Biochemist: The target is an archaeal DUF1801 domain-containing protein: MLRRLRRTIQAAAPDAEEVLSYGMPAFRQRRILVYFAAFKDHCSLFVGSAGVRRQFSAELGPFMTGKGTARFTPDRPLPARLVTRIVKARVAEIAVRRAT

The starting antibody Fv, numbered sequentially along each chain, is: VH: DVQLQESGPSLVKPSQTLSLTCSVTGDSIKDKGWSWIRKFPGNRLEYMGYVNPEDVTGYNPSLKSRISITRDTSKNQYYLDLNSVTTEDTATYYCANSAQNYWGQGTLVTVSA VL: DIVLTQSPATLSVTPGNSVSLSCRASQSISDFLHWYQQKSHESPRLLIKFANKLESGIPSRFSGSGSGTDFTLSINSVETEDFGMYFCQQSGLWPSTFGGGTKLEIK

A model of the two together, with the target as the first chain:
Amino acid sequence: MLRRLRRTIQAAAPDAEEVLSYGMPAFRQRRILVYFAAFKDHCSLFVGSAGVRRQFSAELGPFMTGKGTARFTPDRPLPARLVTRIVKARVAEIAVRRAT
Amino acid sequence: DVQLQESGPSLVKPSQTLSLTCSVTGDSIKDKGWSWIRKFPGNRLEYMGYVNPEDVTGYNPSLKSRISITRDTSKNQYYLDLNSVTTEDTATYYCANSAQNYWGQGTLVTVSA
Amino acid sequence: DIVLTQSPATLSVTPGNSVSLSCRASQSISDFLHWYQQKSHESPRLLIKFANKLESGIPSRFSGSGSGTDFTLSINSVETEDFGMYFCQQSGLWPSTFGGGTKLEIK
């Protein structure tokens, strides 16, 4: 589960560095894009922006279980295209913040 | 660059709440994440938990009902509260950034009657 | 929780020689393993991320290898400042856990 997630994120943000964040794997491009973890019976993805979460709220809603955390399983995976779009939106958000 | 410094009591009685402060200098805590990690006698390390820029927390399940991590961005500080301590909570407590490449010097807290 | 078993518990070495430290995980953690050094009265210092990626500022005599359950930290030509404790940490399954450490000491 996490291996495919990692590949999807890296493809969406080729300049990002994989780092440790909060004892979990994460991707950073100047700031944290996302971090994620495996649990005994599911995986979680944290999207590091309230603005990006609002932008994708309709699509994320079925997966959201708390403040900024999306929970998914093999039976109900996060669609790769959704992950790609979220990561690209976060990269764009960080780029605008740098310019201002 | 970034420096972290733990502060708080060195001695706490059983059943009390252990409260520590991490003071951060050289960077703002507002847009970054912060962690607490402890080292028991005998060199056993435990990841306790974190707080992120949106005040989302994650706690080690071993501490879930007892631990709280909070922050005050106006003071550039974040905090650890550990409730209902026992002698098994005696440890050196470290604050660290989310990437764990900046750590405080650590503070020894002894829990004893 | 994932248990990380570090071996040996103590490793004695003459400066100039090379050593390898072992970390074994109780189940596969892919490459989600990180290495730290901690000298007496100091904080842990991050050395290696994701099994084999050297942290910025760490001397190139340190290297890491492994995947799955078996991981190795290697120190080529040990220097006197390298003596101390070494810990592994896994981020493959929440909660993150640490190994019990290996003490590297002068022979």
């Amino acid at each position: 589960m996490l291996r495919r997630l990692r590949r999807t994120i890296q493809a969406a943000a080729p300049d990002a560095e994989e780092v440790l964040s909060y004892g979990m794997p994460a991707f950073r491009q100047r700031r944290i894009l996302v971090y994620f973890a495996a649990f005994k019976d599911h995986c979680s993805l944290f999207v590091g922006s309230a603005g990006v979460r609002r932008q994708f709220s309709a699509e994320l809603g079925p997966f959201m279980t708390g403040k900024g955390t999306a929970r998914f399983t093999p039976d109900r995976p996060l669609p790769a295209r959704l992950v790609t779009r979220i990561v690209k939106a976060r990269v764009a958000e960080i780029a605008v913040r740098r310019a201002t | 660059d970034v420096q972290l410094q733990e502060s708080g009591p060195s001695l706490v009685k059983p059943s009390q709440t252990l409260s520590l402060t991490c003071s951060v200098t050289g960077d703002s805590i507002k847009d970054k994440g912060w962690s607490w990690i402890r080292k028991f006698p005998g060199n056993r390390l435990e990841y306790m938990g974190y707080v992120n820029p949106e005040d989302v927390t994650g706690y080690n399940p071993s501490l879930k009902s007892r631990i709280s991590i909070t922050r005050d961005t106006s003071k550039n500080q974040y905090y650890l509260d550990l409730n209902s301590v026992t002698t098994e909570d005696t440890a050196t407590y470290y604050c660290a950034n989310s990437a764990q490449n900046y750590w405080g010097q650590g503070t020894l807290v002894t829990v004893s009657a | 929780d994932i248990v990380l078993t570090q071996s040996p518990a103590t490793l004695s070495v003459t400066p100039g020689n090379s050593v390898s430290l072992s970390c074994r995980a109780s189940q596969s953690i892919s490459d989600f393993l990180h290495w730290y050094q901690q000298k007496s009265h100091e904080s842990p210092r991050l050395l290696i991320k994701f099994a084999n990626k050297l942290e910025s500022g760490i001397p190139s005599r340190f290297s890491g290898s492994g995947s799955g359950t078996d991981f190795t930290l290697s120190i080529n030509s040990v220097e006197t400042e390298d003596f101390g404790m070494y810990f592994c940490q896994q981020s493959g399954l929440w909660p993150s856990t640490f190994g019990g450490g290996t003490k590297l000491e002068i022979k």

Structural biologist: Every structure and binding effect here is a computed prediction rather than an experimental measurement.

Biochemist: What happens with light-chain Phe50 to Ile and Ser91 to Asp?

Structural biologist: The predicted effect is strongly negative. Originally, light-chain Phe50 in CDR-L2 lies against target Glu18, Val19 and Pro25, and Ser91 in CDR-L3 touches target Met24. Losing the ring and placing charge beside methionine could both hurt, but this candidate has no reliable pose to inspect.

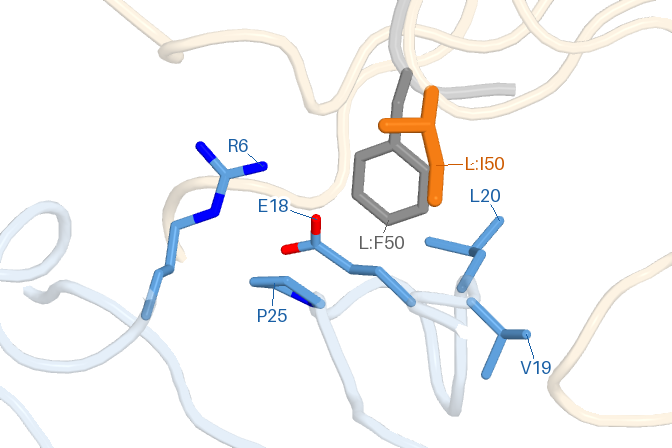
Light-chain Phe50 to Ile, overlaid on the starting pose, with the old side chain gray, the new orange, and target Glu18, Val19 and Pro25 blue. The close-ups each come from a single predicted structure, whose polar contacts are dashed; the text follows the consensus of the predictions, so the two can differ.

Biochemist: And heavy-chain Tyr50 to His with light-chain Ser96 to Arg?

Structural biologist: Strongly negative in the prediction, with the pose uncertain. Heavy-chain Tyr50 in CDR-H2 normally covers target Tyr22 and Met24, while light-chain Ser96 sits against target Gly23. Histidine offers less hydrophobic surface, and arginine may not fit.

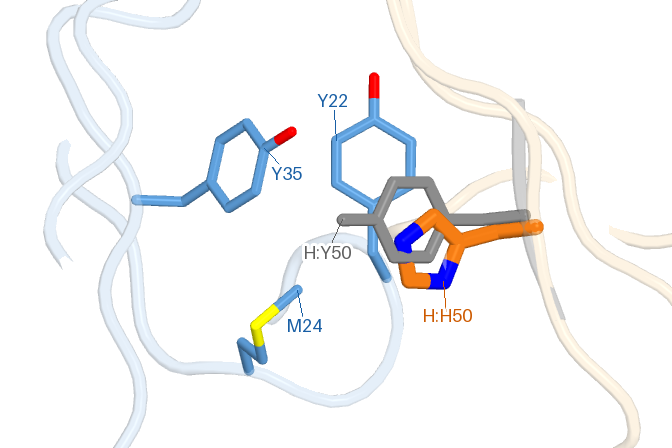
Heavy-chain Tyr50 to His, overlaid on the starting pose near target Tyr22, Met24 and Tyr35.

Biochemist: What about heavy-chain Gly33 to Val and Tyr50 to Leu?

Structural biologist: The predicted effect is sharply negative, again without a dependable pose. Heavy-chain Gly33 in CDR-H1 grazes target Tyr22, so valine might crowd it, while leucine removes the aromatic ring beside it. Neither replacement of heavy-chain Tyr50 appears alone, so blame stays uncertain.

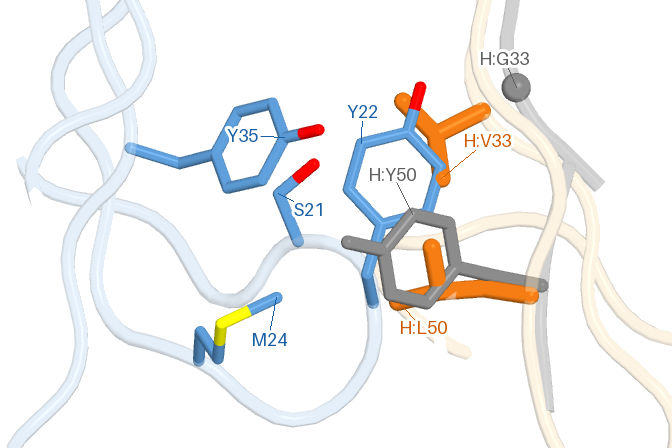
Heavy-chain Gly33 to Val and Tyr50 to Leu, overlaid on the starting pose near target Tyr22 and Met24.

Biochemist: How do heavy-chain Val56 to Asp and light-chain Ser30 to Asp fare?

Structural biologist: Their predicted effect is positive, making this candidate the incumbent. Heavy-chain Asp56 keeps valine's contact with target Lys67 and adds a salt bridge to target Arg53. In CDR-L1, light-chain Ser30 only brushes target Arg6, whereas Asp30 pairs with target Arg3. Both acids complement basic surroundings, though their contributions cannot be separated.

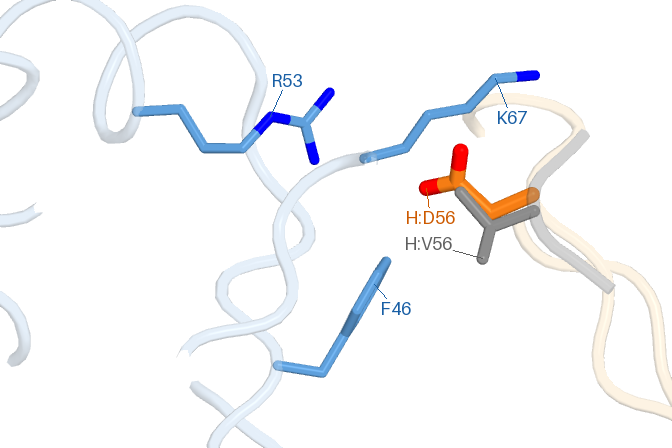
Heavy-chain Val56 to Asp, with target Phe46, Arg53 and Lys67.

Biochemist: What comes of heavy-chain Asp56 to Gly and Ser98 to Trp?

Structural biologist: A large negative effect is predicted. Glycine gives up the bridge to target Arg53. In CDR-H3, tryptophan reaches target Val19, Leu20, Arg28 and Ile32 but loses serine's hydrogen bond to target Ser21. The added surface apparently cannot offset the losses.

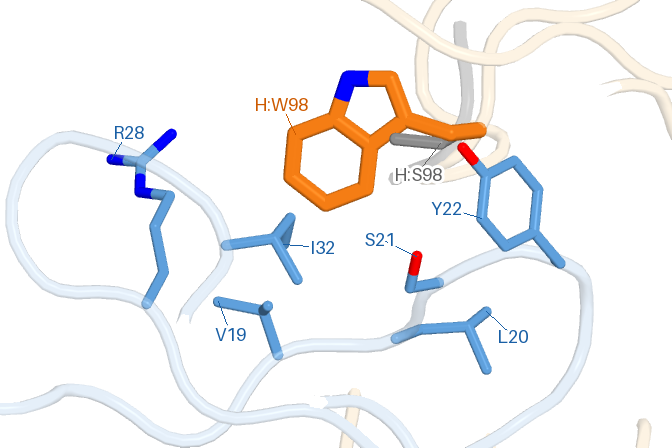
Heavy-chain Ser98 to Trp, with target Val19, Leu20, Ser21, Tyr22, Arg28 and Ile32.

Biochemist: And heavy-chain Asn52 to Asp alone?

Structural biologist: Its predicted effect is negative. This CDR-H2 position still touches target Tyr22, but its hydrogen bond to target Tyr35 disappears. A neutral amide probably suits these aromatic neighbours better than a charge, which is costly to shield from water.

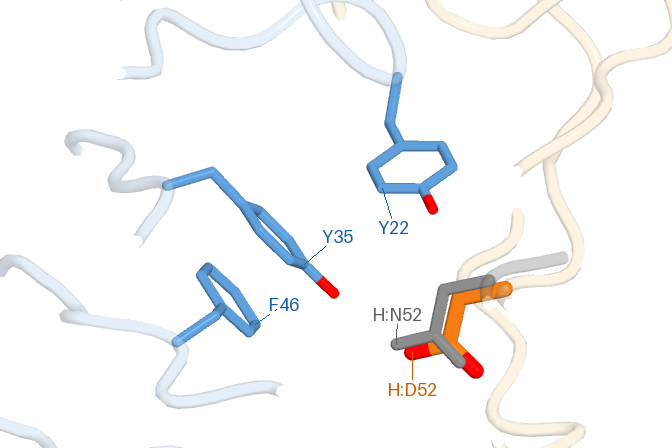
Heavy-chain Asn52 to Asp, with target Tyr22, Tyr35 and Phe46.

Biochemist: Suppose heavy-chain Asn52 to Asp comes with heavy-chain Gly58 to Glu.

Structural biologist: Then the predicted effect is strongly negative. Heavy-chain Glu58, in CDR-H2, meets target Phe39, where glycine makes no lasting contact. Heavy-chain Asp52 keeps the bond to target Tyr35 here, so losing it cannot be aspartate's whole problem. Both charges sit among rings, which seems the likelier cost.

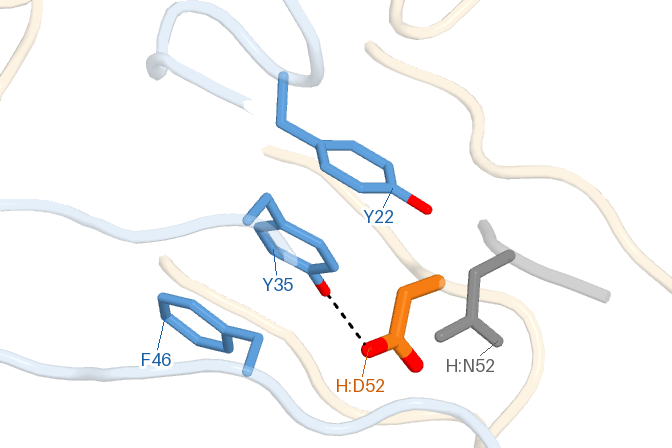
Heavy-chain Asn52 to Asp, shown with target Tyr22, Tyr35 and Phe46.

Biochemist: What does heavy-chain Gly58 to Glu do by itself?

Structural biologist: The predicted effect is negative, though less so than the pair's. Glutamate lies against target Phe39 and Phe46, which offer no countercharge. Despite new hydrogen bonds elsewhere, heavy-chain Tyr47 loses contact with target Gly23, and heavy-chain Tyr50 with target Tyr35.

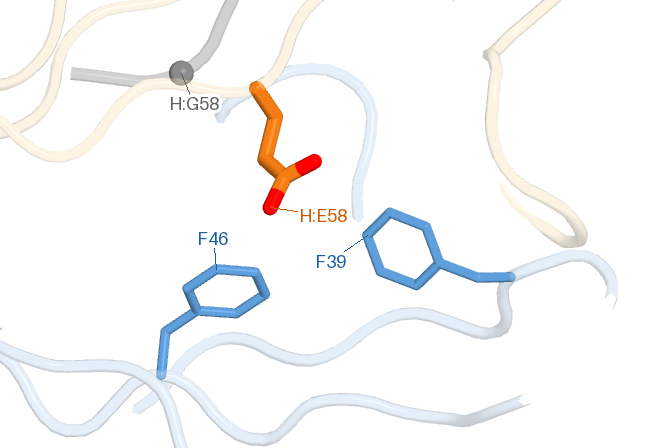
Heavy-chain Gly58 to Glu, with target Phe39 and Phe46.

Biochemist: How about heavy-chain Ser98 to Tyr with light-chain Ser96 to Glu?

Structural biologist: Together they have a negative predicted effect, leaving the incumbent in place. Tyrosine reaches target Ile32 but, like tryptophan, forfeits the hydrogen bond to target Ser21. Glutamate adds one to target Gly23's backbone, while heavy-chain Gln100 loses its packing with target Leu20. Larger side chains may disturb the fit around this target loop.

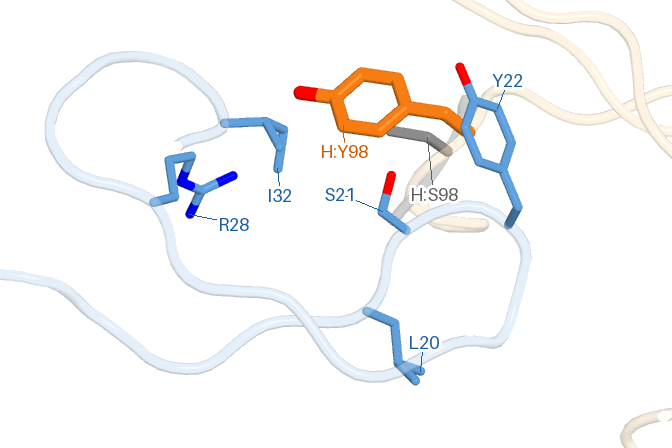
Heavy-chain Ser98 to Tyr, with target Ser21, Tyr22 and Ile32.

Biochemist: And heavy-chain Ala99 to Pro?

Structural biologist: The predicted effect is positive, and this becomes the incumbent. Alanine scarcely reaches target Leu20, whereas proline nestles against target Val19 and Arg28 and may stiffen CDR-H3. Light-chain Phe32 also gains target Phe36. That apparently outweighs losing heavy-chain Ser98's backbone bond to target Tyr22 and bringing light-chain Glu55 near the like-charged target Glu17.

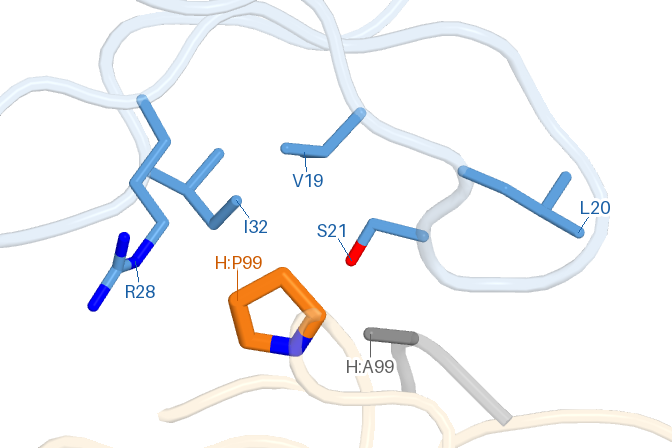
Heavy-chain Ala99 to Pro, with target Val19, Leu20 and Arg28.

Biochemist: With that proline present, what about heavy-chain Asn52 to Asp and Gly58 to Glu?

Structural biologist: The pair's predicted effect remains strongly negative. Aspartate retains target Tyr22 and Tyr35, glutamate touches target Met24, Phe39 and Phe46, and heavy-chain Glu54 gains a bridge to target Arg53. These extra contacts presumably fail to pay for placing charges against hydrophobic surface.

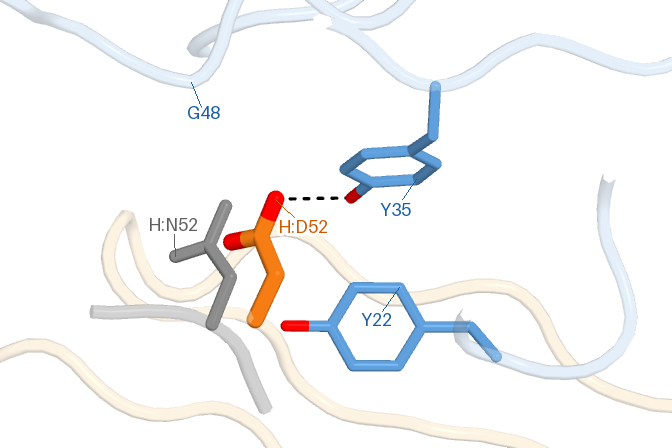
Heavy-chain Asn52 to Asp, with target Tyr22, Tyr35 and Gly48.

Biochemist: What follows from heavy-chain Lys32 to Asp and light-chain Phe32 to Met?

Structural biologist: The predicted effect is neutral, so neither swap is kept. In CDR-H1, lysine has no steady partner and aspartate only skims target Arg28. In CDR-L1, methionine loses target Phe36 but preserves phenylalanine's contacts with target Leu2, Arg6 and Pro25, suggesting a flexible hydrophobic side chain can serve.

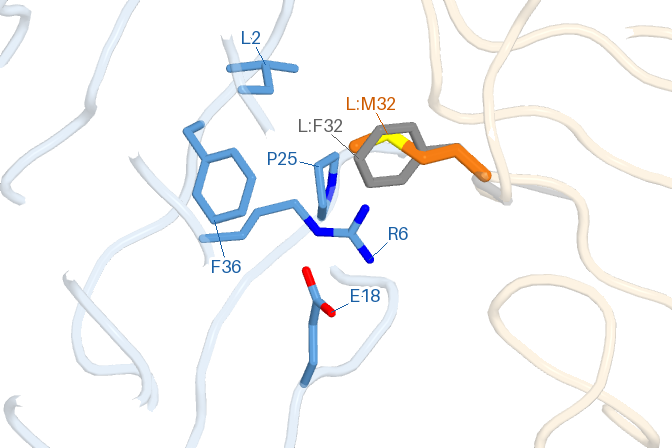
Light-chain Phe32 to Met, with target Leu2, Arg6, Pro25 and Phe36.

Biochemist: And heavy-chain Lys32 to Asp with light-chain Lys53 to Arg?

Structural biologist: Essentially neutral in the prediction, so the incumbent stays. Aspartate hardly touches target Arg28 and Arg31. In CDR-L2, arginine turns lysine's faint contact with target Glu18 into a salt bridge but also approaches target Arg6, so attraction and repulsion may cancel.

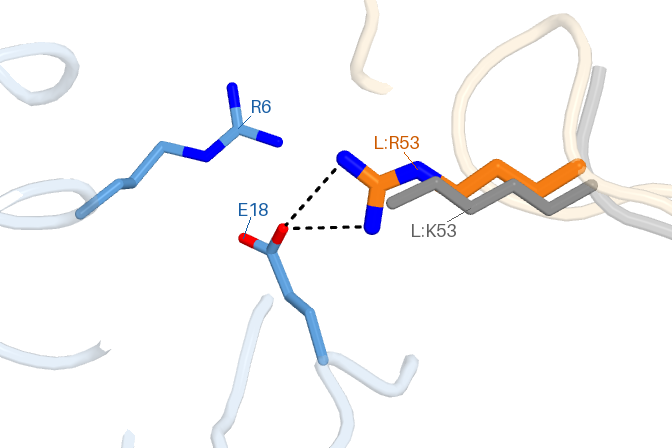
Light-chain Lys53 to Arg, with target Arg6 and Glu18.

Biochemist: What about heavy-chain Gly58 to Glu with light-chain Phe32 to Met?

Structural biologist: The predicted effect is heavily negative. Methionine again loses target Phe36, and glutamate again meets target Phe39. Heavy-chain Tyr50 loses its bond to target Tyr35, and heavy-chain Asn52 its packing with target Tyr22. Glutamate is the likelier cause, being unfavorable alone earlier, though methionine may contribute.

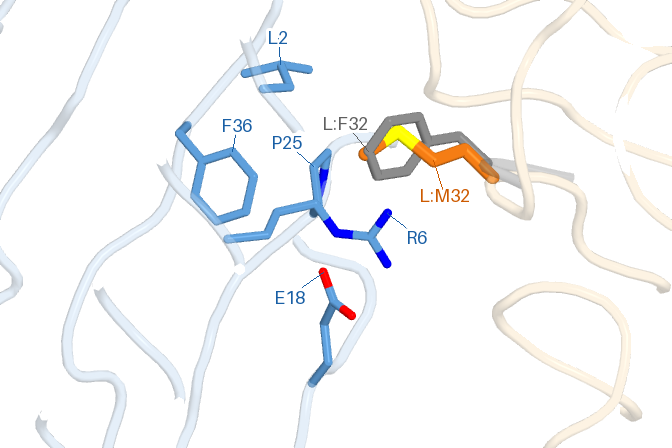
Light-chain Phe32 to Met, shown with target Leu2, Arg6, Pro25 and Phe36.

Biochemist: And heavy-chain Ser35 to Tyr with light-chain Trp94 to Gly?

Structural biologist: The predicted effect is strongly negative. Tyrosine, in CDR-H1, presses against target Tyr22, which serine only brushes. In CDR-L3, glycine keeps the backbone bond to target Ala38 but loses tryptophan's coverage of target Met24 and Phe39. Heavy-chain Asp31's bridge to target Arg97 also goes. Removing the large ring plausibly hurts, but tyrosine could also crowd the site.

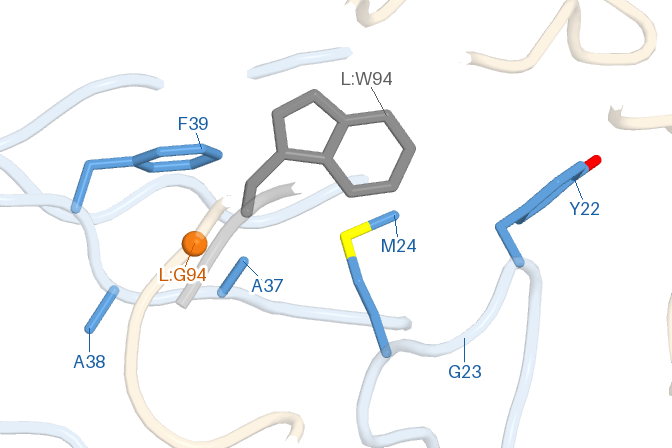
Light-chain Trp94 to Gly, with target Met24, Ala38 and Phe39.

Biochemist: Which design is best overall?

Structural biologist: The incumbent carrying heavy-chain Val56 to Asp, heavy-chain Ala99 to Pro and light-chain Ser30 to Asp. It is predicted to be far better than the start, with a confidently modelled interface.

Its sequence is: VH: DVQLQESGPSLVKPSQTLSLTCSVTGDSIKDKGWSWIRKFPGNRLEYMGYVNPEDDTGYNPSLKSRISITRDTSKNQYYLDLNSVTTEDTATYYCANSPQNYWGQGTLVTVSA VL: DIVLTQSPATLSVTPGNSVSLSCRASQSIDDFLHWYQQKSHESPRLLIKFANKLESGIPSRFSGSGSGTDFTLSINSVETEDFGMYFCQQSGLWPSTFGGGTKLEIK

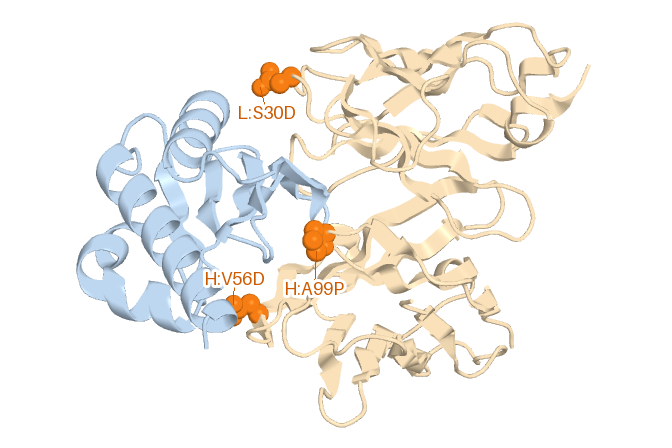
The final complex, with the target pale blue, the binder pale orange and the swapped side chains as orange spheres.

Biochemist: So what does this target want from a binder?

Structural biologist: The predictions favor aromatic cover for target Tyr22 through Pro25 and Phe39, supplied by heavy-chain Tyr47 and Tyr50 and light-chain Phe32, Phe50 and Trp94, with methionine apparently tolerated at light-chain 32. They favor compact residues nearby: heavy-chain Pro99 against target Val19 and Arg28, neutral heavy-chain Asn52 bonding to target Tyr35, and heavy-chain Gly58.

Around this centre, they favor acids that reach arginines: heavy-chain Asp31 with target Arg31 and Arg97, heavy-chain Asp56 with target Arg53, and light-chain Asp30 and Asp31 with target Arg3 and Arg6, respectively.

The clearest thing to avoid is an acid at heavy-chain 52 or 58, among the target's rings. More tentatively, since those swaps come in pairs, avoid stripping the central aromatics or enlarging heavy-chain Ser98 and light-chain Ser96.